# Side-chain replacements in a minibinder for a Rhodomicrobium photosynthetic complex assembly protein

The starting design is a 75-residue helical minibinder set against a photosynthetic complex assembly protein from Rhodomicrobium.

Target: MARRPDLPDYLQDGFILPYSRTEVPRFHVLAFISAATFAAWLTWGYELLSITAILAGCSAYYFFPFTESRPRLGANQYGLFIDGLGLIAWRSIGELTFVSFSVRTLDMEELHIKLREPLGRALIADWRRLPIWRLLMRLPWKMGHDGIIRINLQPFEPPGEEIAKTMERMWKFYR

Starting design: QYYRYLKNLPNPAEAIMAMIFVAWENGASYSPKEYVEEMLSNPEKYQDALRRYREYRRAEENPFLYFFYFFFRRR

The predicted pose of the binder on its target:
Amino acid sequence: MARRPDLPDYLQDGFILPYSRTEVPRFHVLAFISAATFAAWLTWGYELLSITAILAGCSAYYFFPFTESRPRLGANQYGLFIDGLGLIAWRSIGELTFVSFSVRTLDMEELHIKLREPLGRALIADWRRLPIWRLLMRLPWKMGHDGIIRINLQPFEPPGEEIAKTMERMWKFYR
Amino acid sequence: QYYRYLKNLPNPAEAIMAMIFVAWENGASYSPKEYVEEMLSNPEKYQDALRRYREYRRAEENPFLYFFYFFFRRR
Repeated sequence: MARRPDLPDYLQDGFILPYSRTEVPRFHVLAFISAATFAAWLTWGYELLSITAILAGCSAYYFFPFTESRPRLGANQYGLFIDGLGLIAWRSIGELTFVSFSVRTLDMEELHIKLREPLGRALIADWRRLPIWRLLMRLPWKMGHDGIIRINLQPFEPPGEEIAKTMERMWKFYR
Repeated sequence: QYYRYLKNLPNPAEAIMAMIFVAWENGASYSPKEYVEEMLSNPEKYQDALRRYREYRRAEENPFLYFFYFFFRRR
């Protein structure tokens, strides 16, 4: 990380985060279930087994990115990097809000980004041209009708609150 | 200070992304200061990183190349 004594480490060099390695078994379990139920369907012919195999297989495909060790989220002097979206300029960000949200037993940690300008102008590097087969995989971001970009912070190893605080400090420093 | 050098490069946005991805592919940490310093001081390594990044981006458009690239290059 950054090495200047008058600046926090994360402000000088930036940071890059892949998905947590603890999420990898989710893909493997679903893939195993899909293969096992497919083999059982070939042996006994129960149609529910084929439906189960297809659903588990589709779910495994969605979680395939957890097996990839590549950059998913990051930040540097120029902006905020999001896999599948690109590099958003700090000056184009109007609000950066951490939202923690629980539904039943599910904890959701999201970073909400509200832009001052249309997304096409906010992106220094535009990565939005994804083929349909990539769009069916899990992405770390989504955009609602309100134009707010929501980043799912849950699959990363550092606590989402710490990620969001770091991003907010960088945004205030570089904007 | 390193980001000032990046501003002097052609296509600085692409250069920033190339450095991030190539550093990650070569096993550098998510803040690879020493790797960035080496690429800034060695134009040949910088141009190689840019080519590899561009090939990576082009490969993501083809499903056969995408799965080949990620299965055989990641570990």

The binder's first helix lays Ile16, Met17, Ile20, Phe21 and Trp24 on a largely hydrophobic target surface that includes Pro71, Tyr78, Phe81, Leu87 and Trp127. Its third helix meets target Arg70 and Trp127, and its fourth reaches target Phe64, Glu68 and Trp133.

All structures and binding effects are computed rather than measured. Each mutant is built on the current lead, the best design so far, and compared with it.

## Met17Tyr

Binder Met17 packs against target Phe81, Leu87, Ala125 and Trp127. How does tyrosine fare here?

Result: The mutant ranks about level and is not kept. Its pose is uncertain, so the ring's fit cannot be judged.

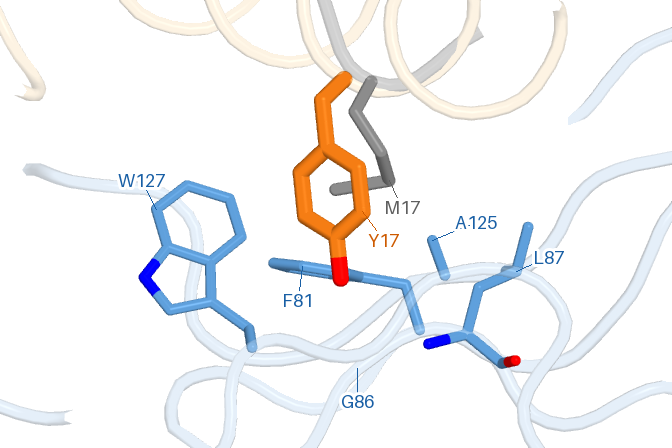
Met17Tyr near target Phe81, Leu87, Ala125 and Trp127, with the old side chain gray, the new one orange and target residues blue. Here and below, any dashes link polar atoms that lie close in one sampled model; the discussion ignores those that don't recur across predictions.

## Tyr2Pro/Ser31Met

Both binder loop residues only graze target Asp13. What do proline and methionine do?

Result: The pair outperforms in silico and becomes the lead. Pro2 packs against target Gln77 and Tyr78, while Met31 touches target Asn76 and hydrogen-bonds to Asp13, backbone to backbone. Better-seated loops may explain the gain, though neither replacement is isolated.

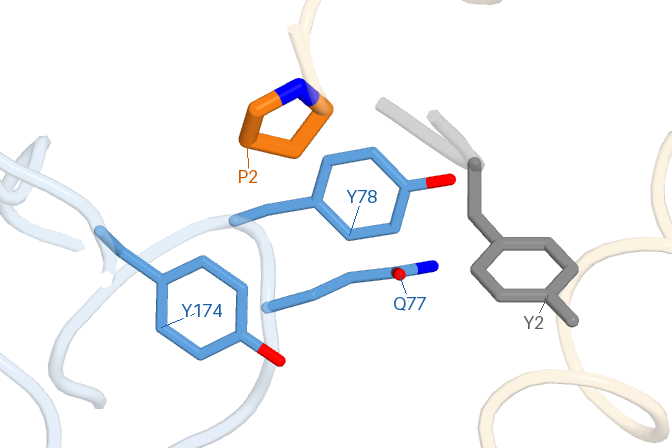
Tyr2Pro, overlaid beside target Gln77, Tyr78 and Tyr174.

## Pro2Tyr/Lys33Ala

Binder Pro2 rests on target Gln77 and Tyr78, and Lys33 brushes several target residues, including Arg3. What follows from restoring tyrosine and trimming lysine?

Result: The ranking hardly moves, and the lead stays. Tyr2 contacts target Met1 and Tyr78, and Ala33 makes little contact. Proline appears dispensable, at least alongside Ala33.

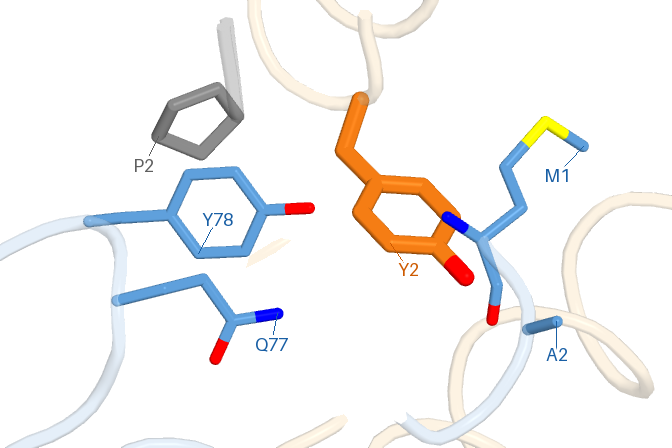
Pro2Tyr, overlaid beside target Met1, Ala2, Gln77 and Tyr78.

## Leu6Thr

Binder Leu6 leans on target Tyr78. What happens with a smaller, polar residue?

Result: The change is computed to be neutral and is dropped. Thr6 and binder Tyr3 both let go of Tyr78, but binder Met31 gains contacts with target Gly14 and Ile16, perhaps compensating.

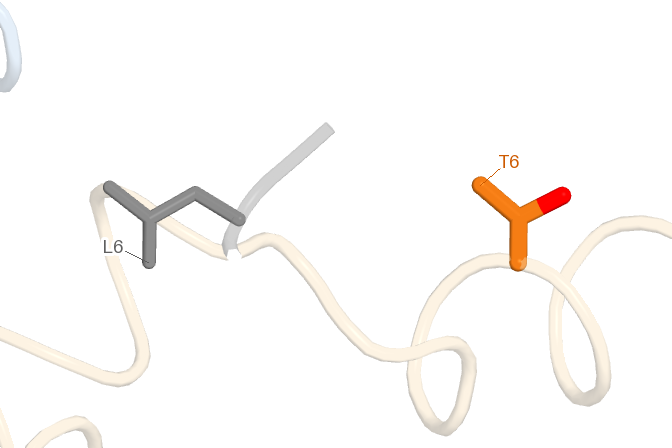
Leu6Thr in overlay, with no target residue near enough to draw.

## Glu60Asp

Binder Glu60 forms a salt bridge with target Arg70. Does the acid's length matter?

Result: Aspartate is superior by the score and is carried forward. It pairs with both Arg70 and Arg134 of the target. The shorter chain seems to place its charge within reach of both, outweighing repulsion from nearby target Asp83.

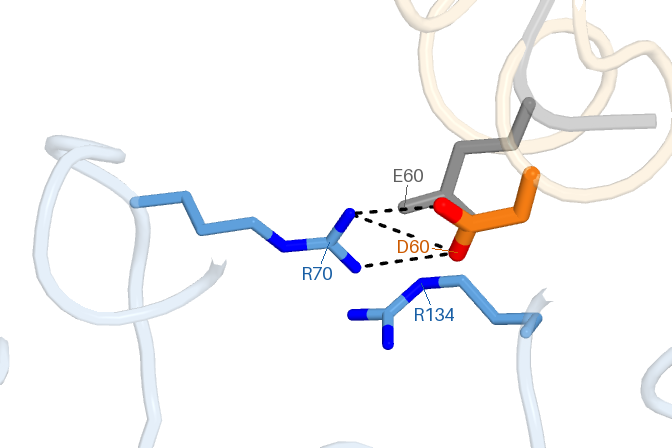
Glu60Asp with target Arg70 and Arg134.

## Tyr30Arg

Binder Tyr30 packs against target Asp13. How does a positive charge compare?

Result: The two designs rank alike, so tyrosine stays. Arg30 only skims target Tyr10, Gly14 and Phe15, forming no salt bridge with Asp13.

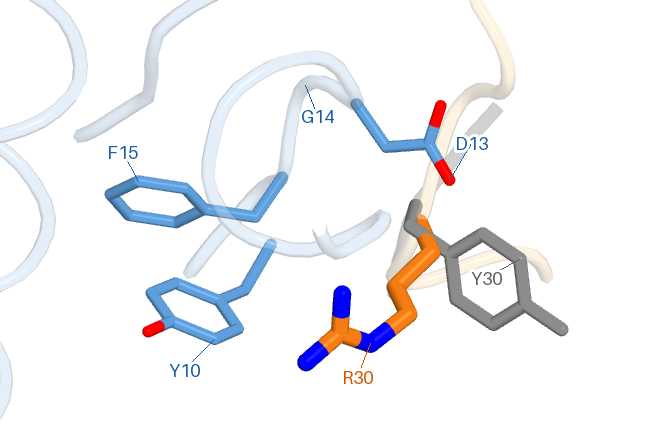
Tyr30Arg near target Tyr10, Asp13, Gly14 and Phe15.

## Pro32Asn/Arg75Glu

Binder Pro32 lightly touches target Asp13, as Arg75 does target Ser69. What comes of an amide and a charge reversal?

Result: Predicted binding is essentially unchanged, and neither is kept. Asn32 remains peripheral and Glu75 finds no stable partner.

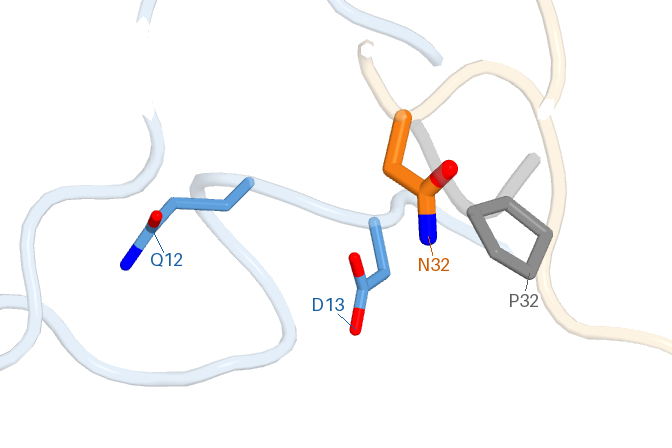
Pro32Asn, overlaid beside target Gln12 and Asp13.

## Ala59Asp

Binder Ala59, in the third helix, just reaches target Trp133. What does an acid do here?

Result: The mutant underperforms in silico and is discarded. Asp59 holds no lasting contact, and binder Phe21 loses its packing on target Pro71, Phe81 and Trp127. That loss may matter, but the local contacts do not explain it.

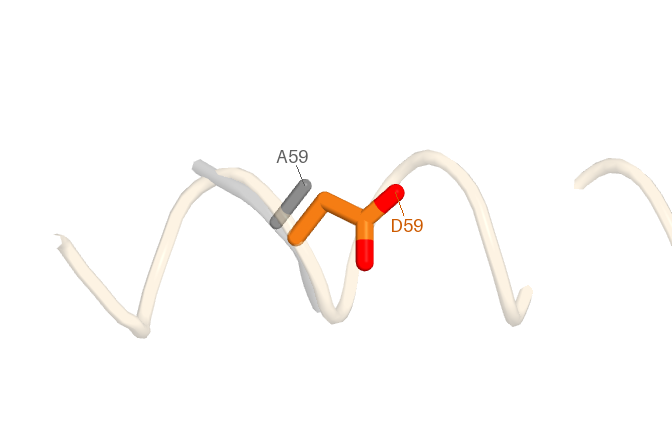
Ala59Asp, with no target residue near enough to draw.

## Arg57Thr/Tyr66Trp

Binder Arg57 lies against target Trp127. Binder Tyr66 packs on target Phe64, Glu68, Trp133 and Met137 and hydrogen-bonds to Glu68. What if one shrinks and the other grows?

Result: By the model, this mutant is far less likely to bind, and it is rejected. No reliable pose emerges. Threonine may be too short or tryptophan too bulky, but their effects cannot be separated.

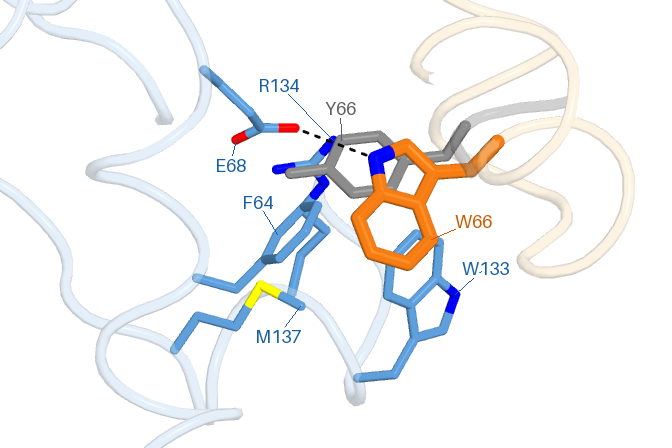
Tyr66Trp with target Phe64, Glu68, Trp133, Arg134 and Met137.

## Tyr66Phe

Binder Tyr66 combines ring packing with its hydrogen bond to target Glu68. What happens without the hydroxyl?

Result: The mutant ranks lower, so tyrosine remains. Phe66 packs on target Phe64 and Arg134 but loses Glu68, Trp133 and Met137. The hydroxyl probably anchors the ring in place.

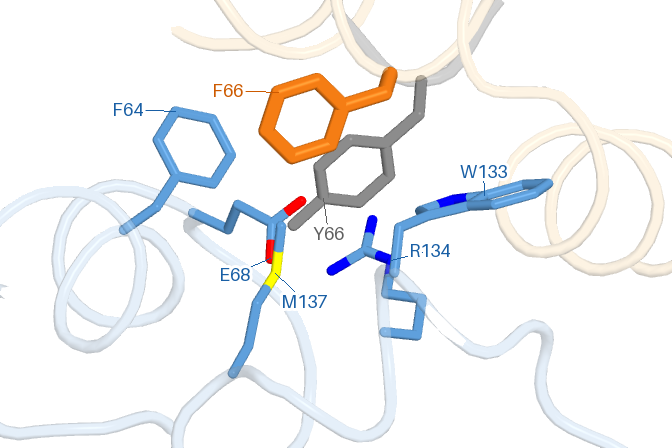
Tyr66Phe with target Phe64, Glu68, Trp133, Arg134 and Met137.

## Lys33Glu/Glu61Lys

Binder Lys33 grazes target Gln12 and Asp13, and binder Glu61 grazes target Pro131 and Trp133. What does exchanging their charges do?

Result: The exchange is computed to be favorable and becomes the lead. Neither new side chain engages the target firmly. Binder Ser29 gains a backbone hydrogen bond to target Phe15 while binder Trp24 loses one to Ser69, leaving no clear explanation.

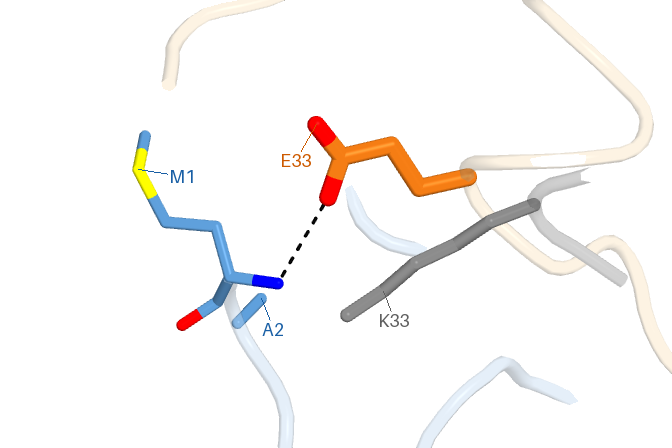
Lys33Glu, overlaid beside target Met1 and Ala2.

## Phe21Tyr/Asp60Glu

Binder Phe21 packs on target Pro71, Phe81 and Trp127, while Asp60 bridges target Arg70 and Arg134. How do an added hydroxyl and a longer acid fare?

Result: The pair is inferior by the score and is set aside. Tyr21 loses Phe81, and Glu60 loses Arg134. This fits the earlier preference for aspartate, though the tyrosine may also contribute.

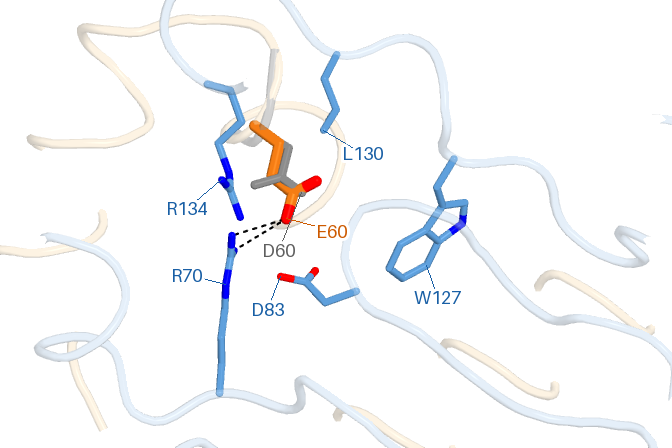
Asp60Glu among target Arg70, Asp83, Trp127, Leu130 and Arg134.

## Arg75His

Arg75 ends the binder and has no regular target partner. Does histidine change anything?

Result: The model sees little difference, and the lead stands. His75 is equally detached.

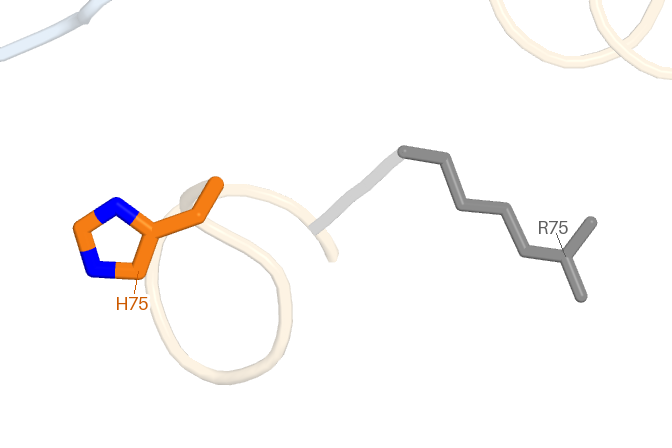
Arg75His in overlay, with no target residue near enough to draw.

## Pro32Val/Pro63Ala

Binder Pro32 makes no persistent contact, while Pro63 in the fourth helix packs on target Trp133. What follows when both prolines go?

Result: The mutant ranks far lower, lacks a dependable pose and is dropped. Position 32 accepted asparagine earlier, so suspicion falls on losing Pro63's packing and rigidity, although valine could also be responsible.

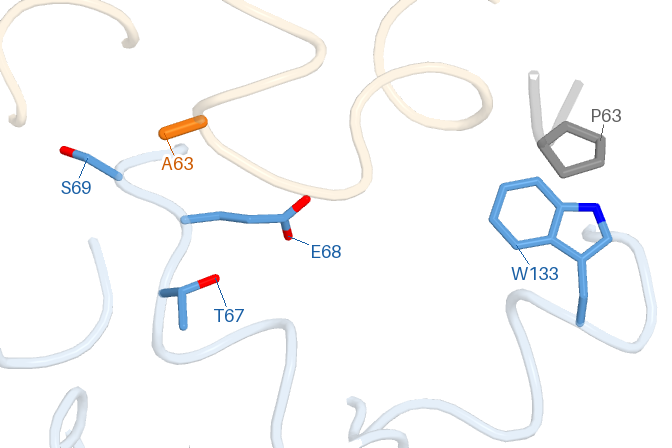
Pro63Ala, laid onto the lead's pose near target Thr67, Glu68, Ser69 and Trp133.

## Arg57His/Ala59Val

Binder Arg57 packs on target Trp127, and Ala59 skims target Trp133. How do histidine and valine compare?

Result: Together they are computed to be unfavorable and are not kept. His57 scarcely reaches Trp127, Val59 adds no firm contact, and binder Met17 loses target Leu87. Arginine's long reach may be missed, but neither replacement is tested alone.

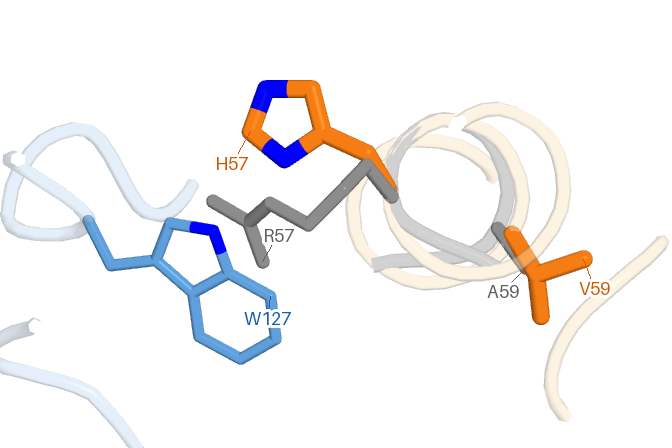
Arg57His/Ala59Val with target Trp127.

## Lys61Glu

Binder Lys61 sits loosely by target Arg129, Pro131 and Trp133. What does returning to glutamate do?

Result: The mutant outperforms the current lead in silico and replaces it. Glu61 forms no salt bridge, though binder Tyr66 regains target Arg134. An acid may simply suit this arginine-rich neighborhood. The reversal also suggests that Lys33Glu supplied the earlier exchange's gain.

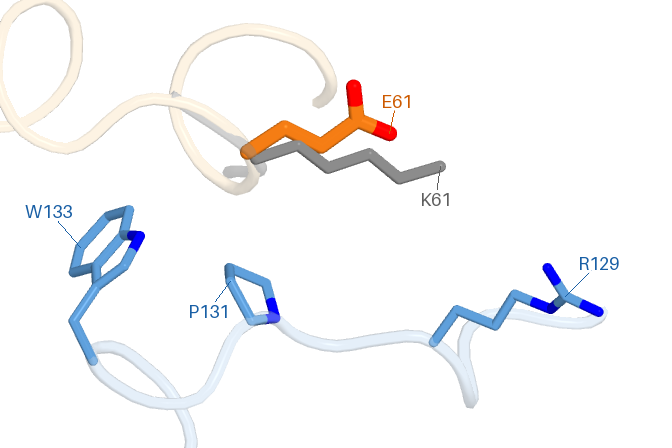
Lys61Glu near target Arg129, Pro131 and Trp133.

## What the predictions favor

The best design carries Tyr2Pro/Ser31Met/Lys33Glu/Glu60Asp. It ranks far above the start, with a confidently predicted interface.

Final design: QPYRYLKNLPNPAEAIMAMIFVAWENGASYMPEEYVEEMLSNPEKYQDALRRYREYRRADENPFLYFFYFFFRRR

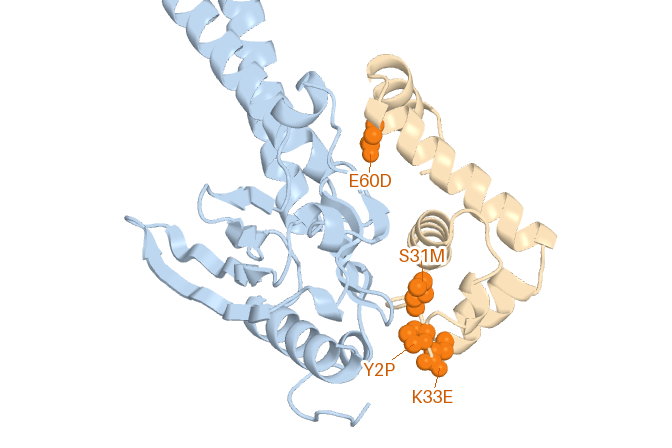
The final complex, with the target pale blue, the binder pale orange and side chains that differ from the start as orange spheres.

The modelled interface rests on hydrophobic side chains at binder positions 13, 16, 17, 20, 21 and 24, covering target Ile16, Pro71, Tyr78, Phe81, Leu87, Ile124 and Trp127. Binder Pro2, Tyr3, Leu6 and Met31 gather around target Tyr78, while Tyr53 and Arg57 meet target Trp127. Binder Pro63 rests on target Trp133, and Phe67 and Phe70 on target Phe64. Most of these positions are never varied alone.

The clearest predicted preferences are a short acid at binder position 60, bridging target Arg70 and Arg134, and tyrosine at 66, bonding to target Glu68. Glutamate is favored over lysine at 61 and apparently at 33, while positions 6, 30 and 75 tolerate the changes tried.

The predictions argue against aspartate at 59 and phenylalanine at 66. On the less certain evidence of paired replacements, they also discourage shortening Arg57, adding a hydroxyl to Phe21 or removing Pro63.